Mutating a minibinder against a CHAD domain protein

The target is a CHAD domain-containing protein from Ignisphaera, and the sequence shown may be one domain of it. The site lies across several helices, where leucine, phenylalanine and methionine side chains sit among many charged ones.

Target sequence: MIEQVNEVIKKLELAVNRHSMRVKQCKKALREYRRGAATDEDVRNSIAKLLRASKAIRKLLEQLNEYSHFDALDGEASERLHLLAFFISEVSVNEELELWHNILTDSNTIIGVEDLHAQLEHLEQLRQLAHKLFDKTKR

The starting binder has 65 residues, forming two helices joined by an aspartate-rich loop.

Starting sequence: MSRMRRFLLRLAKKLYPRMKAYEAANDDDDDDDDDDDDDDDLAETEEEFLKRVDKGFDRMEARYA

Structure prediction before any mutation:
């Protein structure tokens, strides 16, 4: 039980780091596209990678929020989860939202997610799952 | 709130080296598409990482203001 949670914590740290890299990669691809140095396929590929990374975080948060024995976690595991929950809700989600806002407000950018409404709903769900975990690991 | 900020920043300082180790390992997923795009332009210093955490805390504080 505790060993399974520690494995999910490591996976979540990896997923959060990858998501951060994917946001940066999308920003770079968009900059290159806007100056004519990258294709629309380059941007679409970077967005697809970001969407997968965002979904991976959600799956891991869903696993963790089904866990019922947070009071049995050692202090290090609880602290790792507490920070990760904070980071996801206040950093990761907001950075991805800023990317989508930038795309929506630039009339010269015609590339985005095929279903942006679904992605915005996903991000709100991600924030709520992270808030829940933050509260469960508050010590 | 400043006590919470210091606590979270202390935890973030522990997280940063783990994240750098994950980048050096080049991932455990069988997705192979990142080798050309993972250059020094995407590298993040500890200072930059901690700024992102601080911005996150500012957002949380604004929510309670």

Every structure and binding effect described here is a computational prediction, not a measurement. Mutations are always in the binder, and each mutant is made from and compared with the parent sequence, meaning the best design so far.

1. Gly56Leu/Arg59Gln changes the second helix. Gly56 grazes target Phe86, Glu90 and Val91, while Arg59 hydrogen-bonds to the backbone of target Glu90, rests on Asn94 and forms a salt bridge with Glu98. I'd call this pair a heavy loser for predicted binding. No reliable bound structure emerges. Leucine may be too large for the space around glycine, but the two mutations cannot be judged separately.

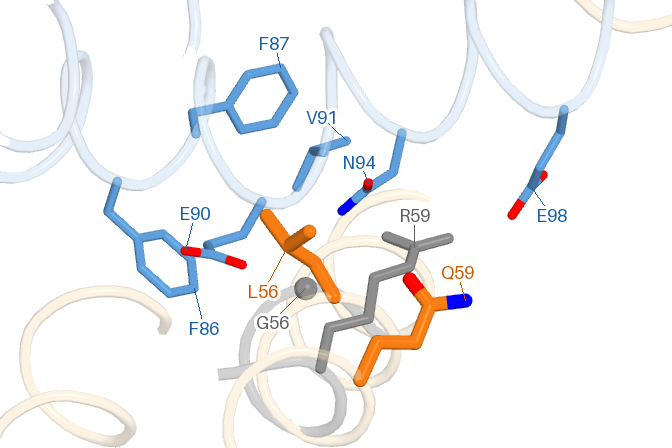
Gly56Leu/Arg59Gln laid onto the parent's pose near target Phe86, Glu90, Asn94 and Glu98, with old side chains gray, new ones orange and target residues blue. These views use one predicted model apiece and draw its polar contacts as dashes; the text counts only contacts that most of the models share.

2. Ala12Arg/Arg18Phe/Asp29Gly alters the first helix and loop. Ala12 touches target Leu83, binder Arg18 pairs with target Glu13 beside Arg80, and Asp29 has no steady partner. The predicted binding outcome, compared with the parent sequence, is a large loss. The binder cannot be placed with confidence. Removing a salt bridge and pushing a charge toward leucine are both plausible costs.

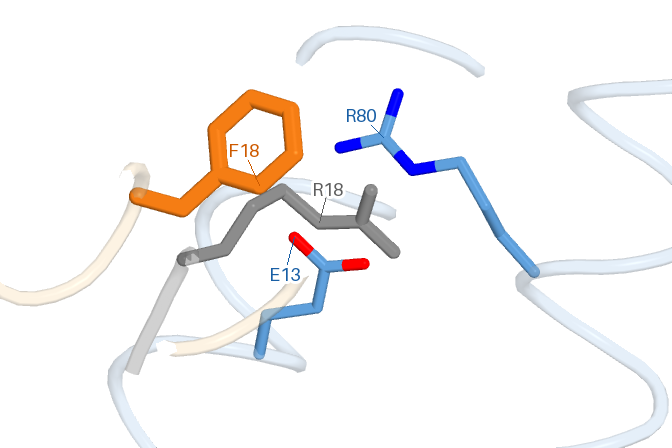
Arg18Phe superimposed on the parent's pose, with target Glu13 and Arg80.

3. In Asp28Phe/Val53Asn/Arg59Ile, the old loop residue brushes target Arg18. On the second helix, Val53 lies against target Phe87, and Arg59 reaches target Glu90, Asn94 and Glu98. This mutant's modelled grip loosens sharply. Its position on the target is uncertain, though polar asparagine may be a poor substitute for valine against an aromatic ring.

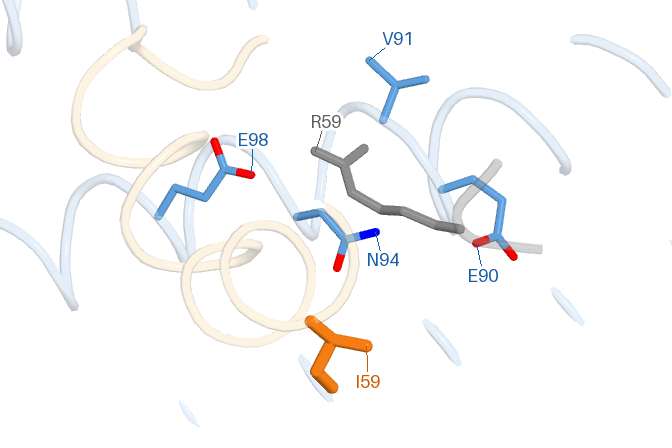
Arg59Ile laid onto the parent's pose beside target Glu90, Asn94 and Glu98.

4. Tyr22Gln/Arg59Glu/Arg63Lys involves both helices. Tyr22 lies across target Lys10, Glu13 and Leu14, hydrogen-bonding to Glu13, while Arg59 and Arg63 pair with target Glu98 and Glu90, respectively. I'd call the combination a loser for predicted binding. There is no dependable complex to inspect. Glutamine probably covers less surface than tyrosine, and the new glutamate could repel target Glu98.

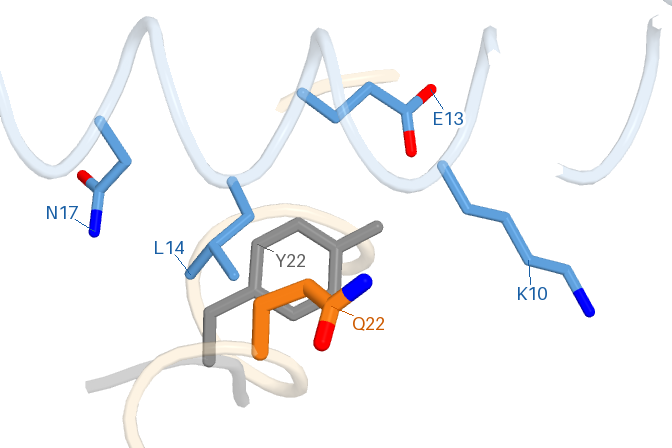
Tyr22Gln with target Lys10, Glu13, Leu14 and Asn17.

5. Asp27Glu/Asp29Met/Gly56Asp replaces two loop residues without stable contacts and the second-helix glycine that skims target Phe86, Glu90 and Val91. Against the parent sequence, the computed binding outcome is a large loss. No convincing bound arrangement results. Aspartate near target Glu90 may be unfavorable, and together with mutant 1 this suggests little room at position 56, although neither mutant isolates it.

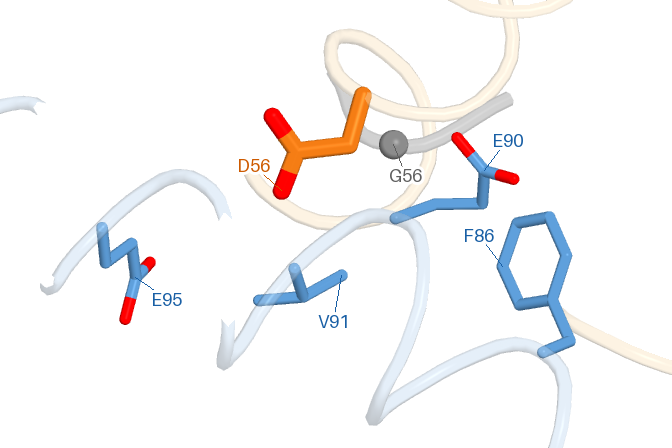
Gly56Asp overlaid on the parent's pose among target Phe86, Glu90, Val91 and Glu95.

6. Glu23Leu/Arg63Tyr changes a first-helix residue that leans on target Met21 and a second-helix residue that pairs with target Glu90 near Arg127. The predicted grip loosens greatly. The new contacts cannot be assigned reliably. Tyrosine cannot keep the salt bridge, which may matter, but either mutation could be responsible.

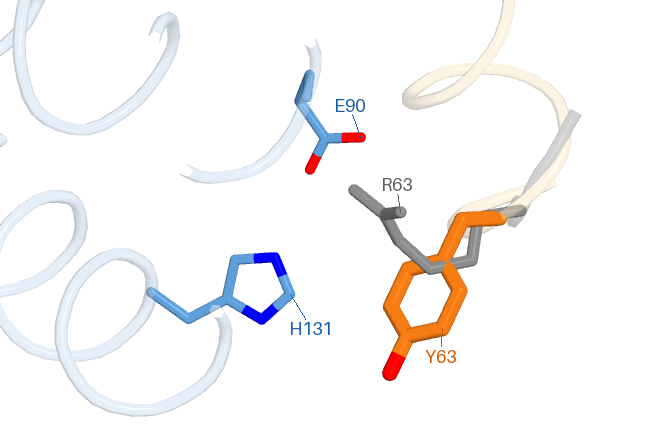
Arg63Tyr with target Glu90 and His131.

7. Leu8Ser/Leu11Lys/Asp29Glu exchanges two first-helix leucines and an unengaged loop residue. Leu8 meets target Phe86, and Leu11 meets target Glu79 and Leu83. I'd call this mutant a loser for computed binding. Ser8 and Glu29 find no steady partner, while Lys11 still touches target Leu83 but sits near the like charge of Arg139. Binder Ala12 loses target Leu83, and binder Leu15 shifts from it to Leu84 and Phe87. Poorer hydrophobic coverage is the likely cost.

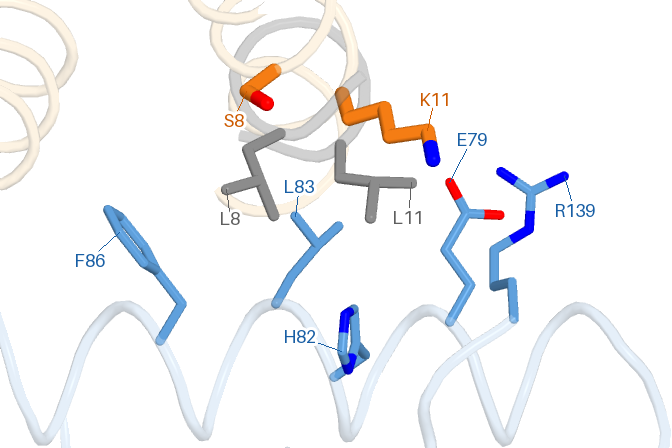
Leu8Ser/Leu11Lys with target Glu79, Leu83, Phe86 and Arg139.

8. Arg18Glu/Tyr22Phe/Arg63His changes the first-helix residues that give target Glu13 a salt bridge and a hydrogen bond, plus the second-helix partner of target Glu90. The expected binding outcome relative to the parent sequence is a large loss. The complex is too uncertain to read. Target Glu13 would presumably face a like charge while also losing the tyrosine hydroxyl.

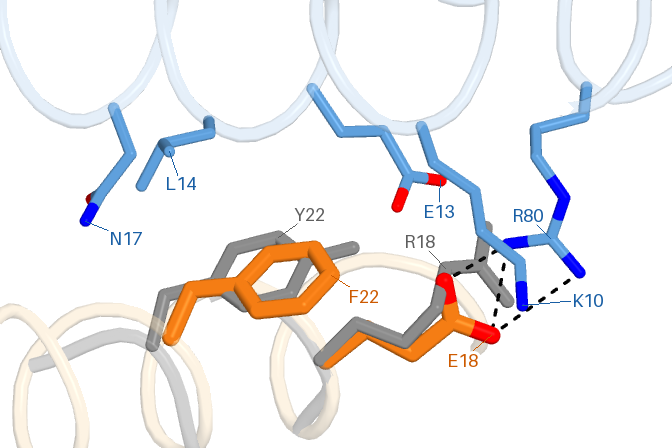
Arg18Glu/Tyr22Phe with target Lys10, Glu13, Leu14 and Arg80.

9. Phe7Asp/Glu23Asp/Phe57Lys spans both helices, where the old residues rest on target Glu79, Met21 and Phe86, respectively. The modelled grip loosens. No trustworthy placement is found. An acid beside target Glu79 and a charge replacing the ring against target Phe86 are both possible explanations.

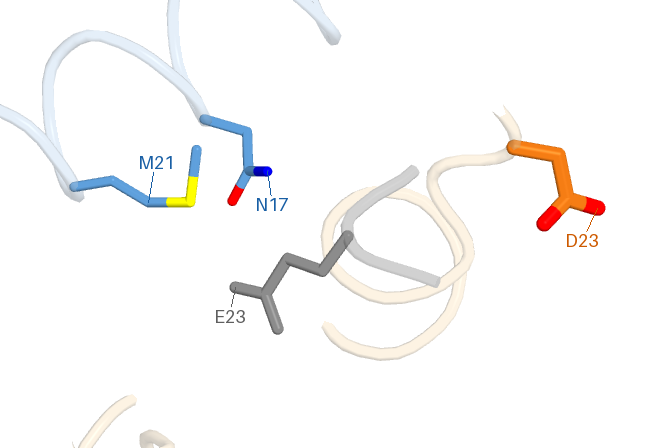
Glu23Asp laid onto the parent's pose near target Asn17 and Met21.

10. Phe7Tyr/Leu8Tyr changes neighbors in the first helix, which touch target Glu79 and Phe86, respectively. I'd call this pair a winner for predicted binding, and it becomes the parent sequence. Tyr8 nestles against target His82, Phe86 and Phe134 and hydrogen-bonds to His82. Tyr7 only grazes target Glu79 and His82, and binder Ala12 eases off target Leu83. The contacts point toward Tyr8, whose ring and hydroxyl suit an aromatic patch with a polar edge, but it is not tested alone.

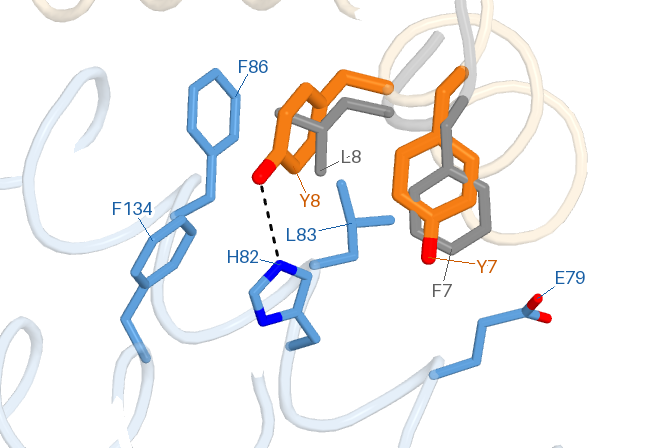
Phe7Tyr/Leu8Tyr with target Glu79, His82, Phe86 and Phe134.

11. Tyr7Pro/Leu11His/Asp28Glu replaces the lightly engaged Tyr7, the nearby leucine covering target Glu79 and Leu83, and a loop residue with no lasting contact. Compared with the new parent sequence, the predicted binding outcome is a large loss. The binder finds no well-defined position. Proline may disturb the first helix, and histidine, like lysine earlier, may be too polar at position 11.

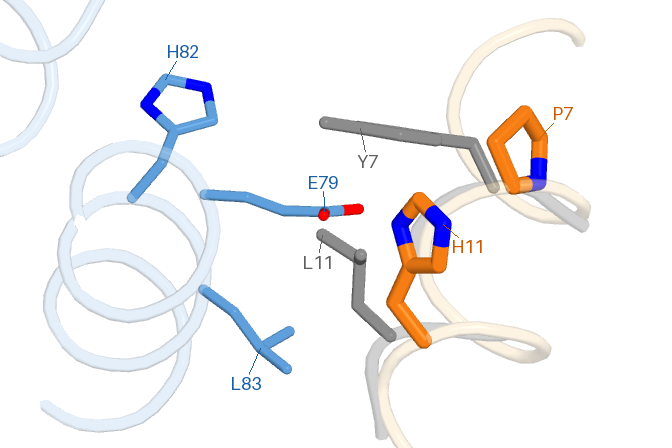
Tyr7Pro/Leu11His with target Glu79, His82 and Leu83.

12. Met19Phe/Asp29Tyr/Leu42Phe introduces three rings. Met19, in the first helix, touches target Val16 and Asn17. In the loop, Asp29 is unengaged, while Leu42 meets target Lys24 and Gln25. The computed grip tightens, and all three mutations carry forward. Phe19 lies on target Glu13 and Asn17, Tyr29 reaches target Lys11 and Leu14, and Phe42 extends to target Lys28. Binder Glu44 also gains a salt bridge to target Lys24. Broader packing probably helps, since lysine's hydrocarbon stem can support a ring.

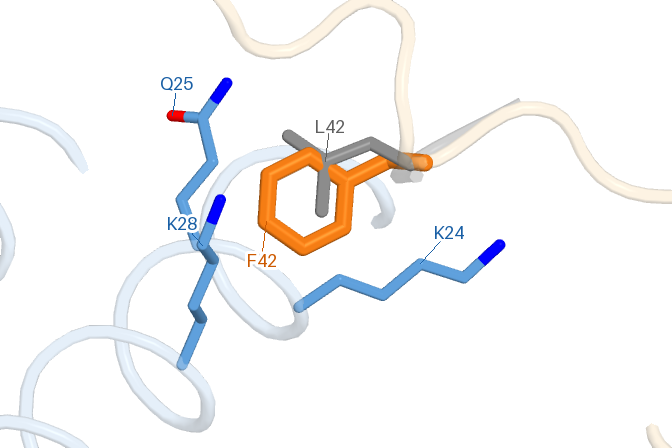
Leu42Phe with target Lys24, Gln25 and Lys28.

13. Asp39Leu/Ala43Met/Glu44Asp lies wholly in the loop. Asp39 hydrogen-bonds to target Gln25, Ala43 has no regular partner, and Glu44 pairs with target Lys24. I'd call this set a winner for modelled binding, and it is kept. Leu39, Met43 and Phe42 now gather on target Met21, with Leu39 also touching target Arg22. Asp44 preserves the salt bridge; binder Asp34 gains one to target Arg22 as binder Asp41 loses one to target Lys28. Covering the methionine with nonpolar side chains is the likely benefit.

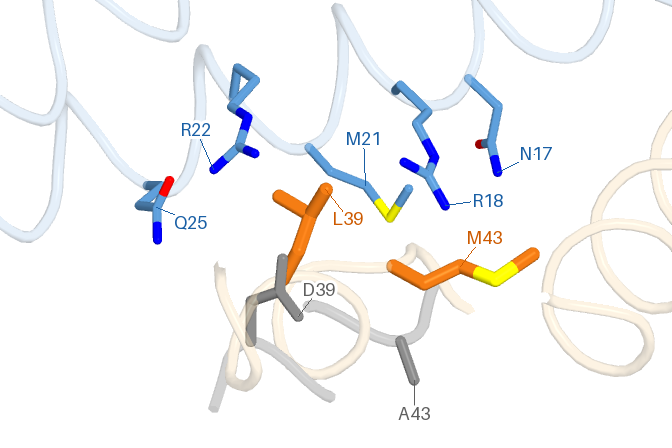
Asp39Leu/Ala43Met near target Met21, Arg22 and Gln25, with the old binder laid onto the new pose.

14. Tyr22Arg/Glu23Tyr/Asp34Gln changes the first helix and loop. Tyr22 contacts target Lys10, Glu13 and Leu14, Glu23 touches target Met21, and Asp34 pairs with target Arg22. The predicted binding outcome against the parent sequence is a loss. Binder Arg22 retains only target Leu14, Tyr23 makes no stable contact, and Gln34 merely brushes target Arg22 and Lys49. All three positions give up interactions, so the cost may be shared.

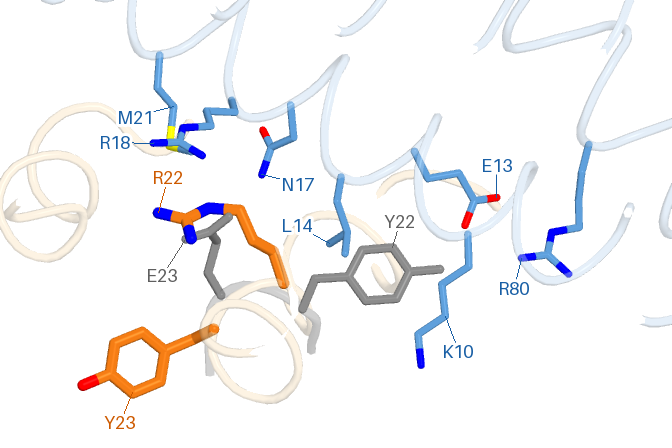
Tyr22Arg/Glu23Tyr with target Lys10, Glu13, Leu14 and Met21.

15. Ala12Met/Leu39Val enlarges a first-helix residue that scarcely reaches target Leu83 and shortens a loop residue resting on target Met21 and Arg22. The expected grip loosens markedly. Met12 contacts target Leu83, Phe86 and Phe87, but binder Tyr8 loses target Phe86 and binder Leu15 loses target Leu83. Val39 keeps only target Met21. Methionine may be displacing useful neighbors while valine falls short, a reminder to check what each new contact costs.

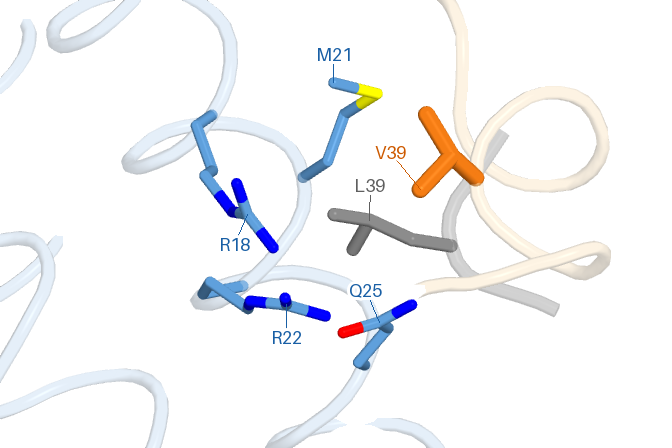
Leu39Val with target Arg18, Met21, Arg22 and Gln25.

16. Phe19Ala/Asp34Pro/Asp36Glu replaces the first-helix ring on target Glu13 and Asn17 and two loop acids paired with target Arg22. I'd call this mutant a loser for predicted binding, by a wide margin. Ala19 hardly reaches the ring's former partners, Pro34 has no steady contact, and Glu36 switches to target Arg18. Binder Lys14 and Arg18 also lose their salt bridges to target Glu79 and Glu13. Removing the ring may unsettle the helix's fit, though the loop changes could contribute.

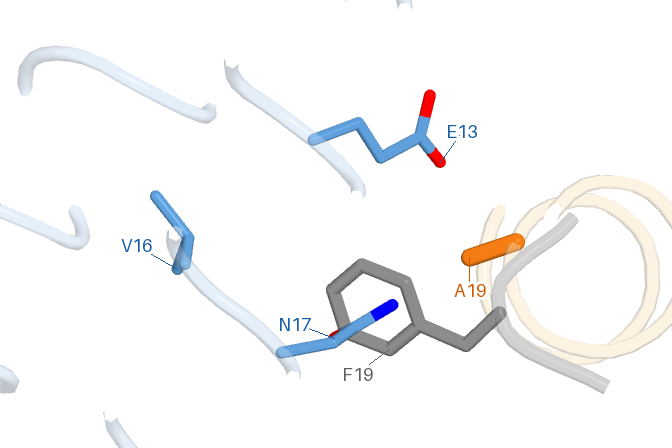
Phe19Ala with target Glu13, Val16 and Asn17.

17. Arg18Lys/Phe19Met/Phe42Tyr changes the first helix and loop. Binder Arg18 pairs with target Glu13, Phe19 covers target Glu13 and Asn17, and Phe42 spans target Met21, Lys24, Gln25 and Lys28. Relative to the parent sequence, the computed binding outcome is a large loss. Tyr42 keeps the same contacts, and Met19 touches target Glu13, Val16 and Asn17. Lys18, however, turns to target Glu76, and binder Tyr22 loses its hydrogen bond to target Glu13. Disruption of that polar network seems the likeliest cause.

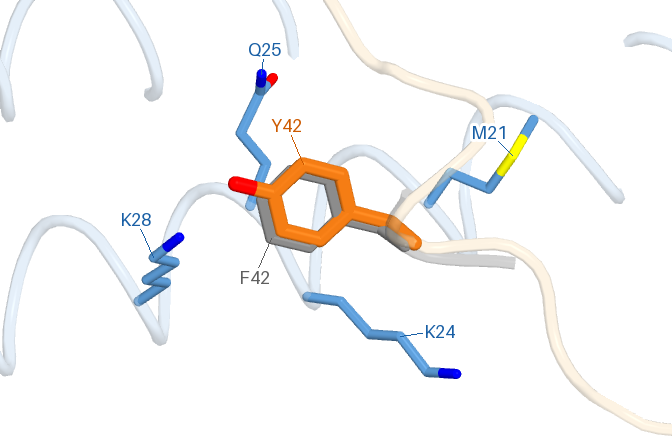
Phe42Tyr with target Met21, Lys24, Gln25 and Lys28.

18. Pro17Ala/Asp28Thr/Arg59Tyr replaces unengaged residues in the first helix and loop, along with the second-helix arginine that contacts target Glu90, Asn94 and Glu98. The predicted grip tightens, and the mutations are kept. Ala17 stays out of contact, Thr28 grazes target Leu14, and Tyr59 rests on target Asn94 without arginine's polar bonds. Binder Asp27, Leu39 and Glu48 gain contacts with target Lys10, Arg18 and Lys24, respectively. Contacts at the mutated positions do not explain the gain; alanine may help by forming a more regular helix than proline.

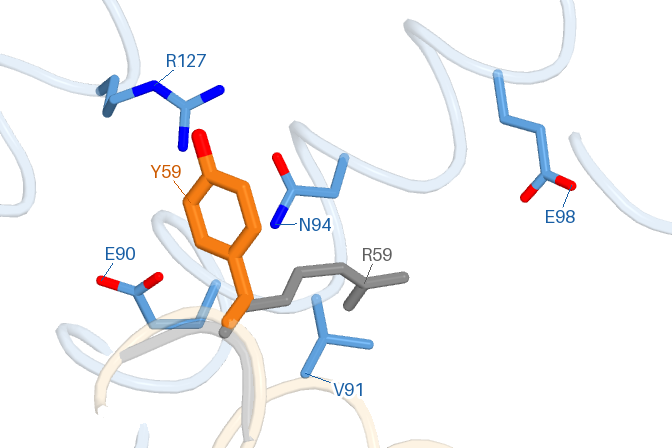
Arg59Tyr with target Glu90, Val91, Asn94 and Glu98.

Mutant 18 is the best design overall, combining the mutations of mutants 10, 12, 13 and 18. Its predicted binding is far better than that of the starting design, and its interface is modelled with confidence.

Final sequence: MSRMRRYYLRLAKKLYARFKAYEAANDTYDDDDDDDDDLDDFMDTEEEFLKRVDKGFDYMEARYA

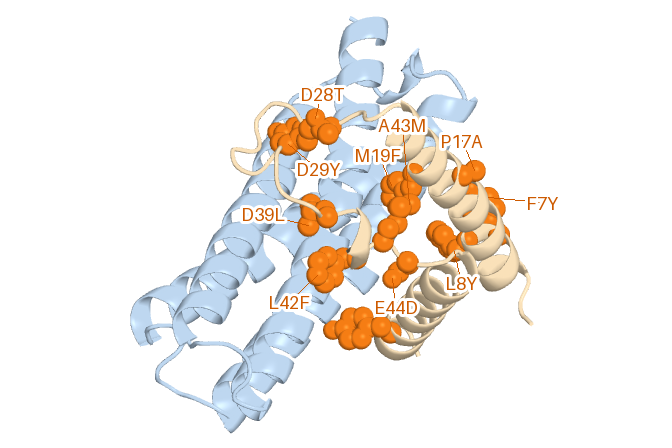
The final complex, with the target pale blue, the binder pale orange and side chains that differ from the start as orange spheres.

What does this target want from a binder? Because mutations come in groups, preferences at single positions are inferences. On the first helix, the predictions favor Tyr8 against target His82, Phe86 and Phe134, leucines at 11 and 15 over target Leu83, and a small residue at 12. Around target Glu13, they favor arginine at 18 for its salt bridge, phenylalanine at 19 for packing and tyrosine at 22 for both ring and hydroxyl.

In the loop, the predictions favor Tyr29, which ends up against target Lys11, Ala56 and Leu60, and sizable nonpolar residues such as Leu39 and Phe42 around target Met21. Acids at binder positions 27, 32, 34, 44 and, in the second helix, 48 complement the target's lysines and arginines. That helix also covers target Phe86 and Phe87 with its own Phe49, Val53, Phe57 and Met60, while its Arg52, Lys55 and Arg63 pair with target Glu95, Glu98 and Glu90. Position 59 can do without a salt bridge.

The predictions argue against bulk or charge at binder positions 12 and 56, polar replacements on the hydrophobic faces, proline within the first helix, and even conservative changes that leave target Glu13 without its polar partners.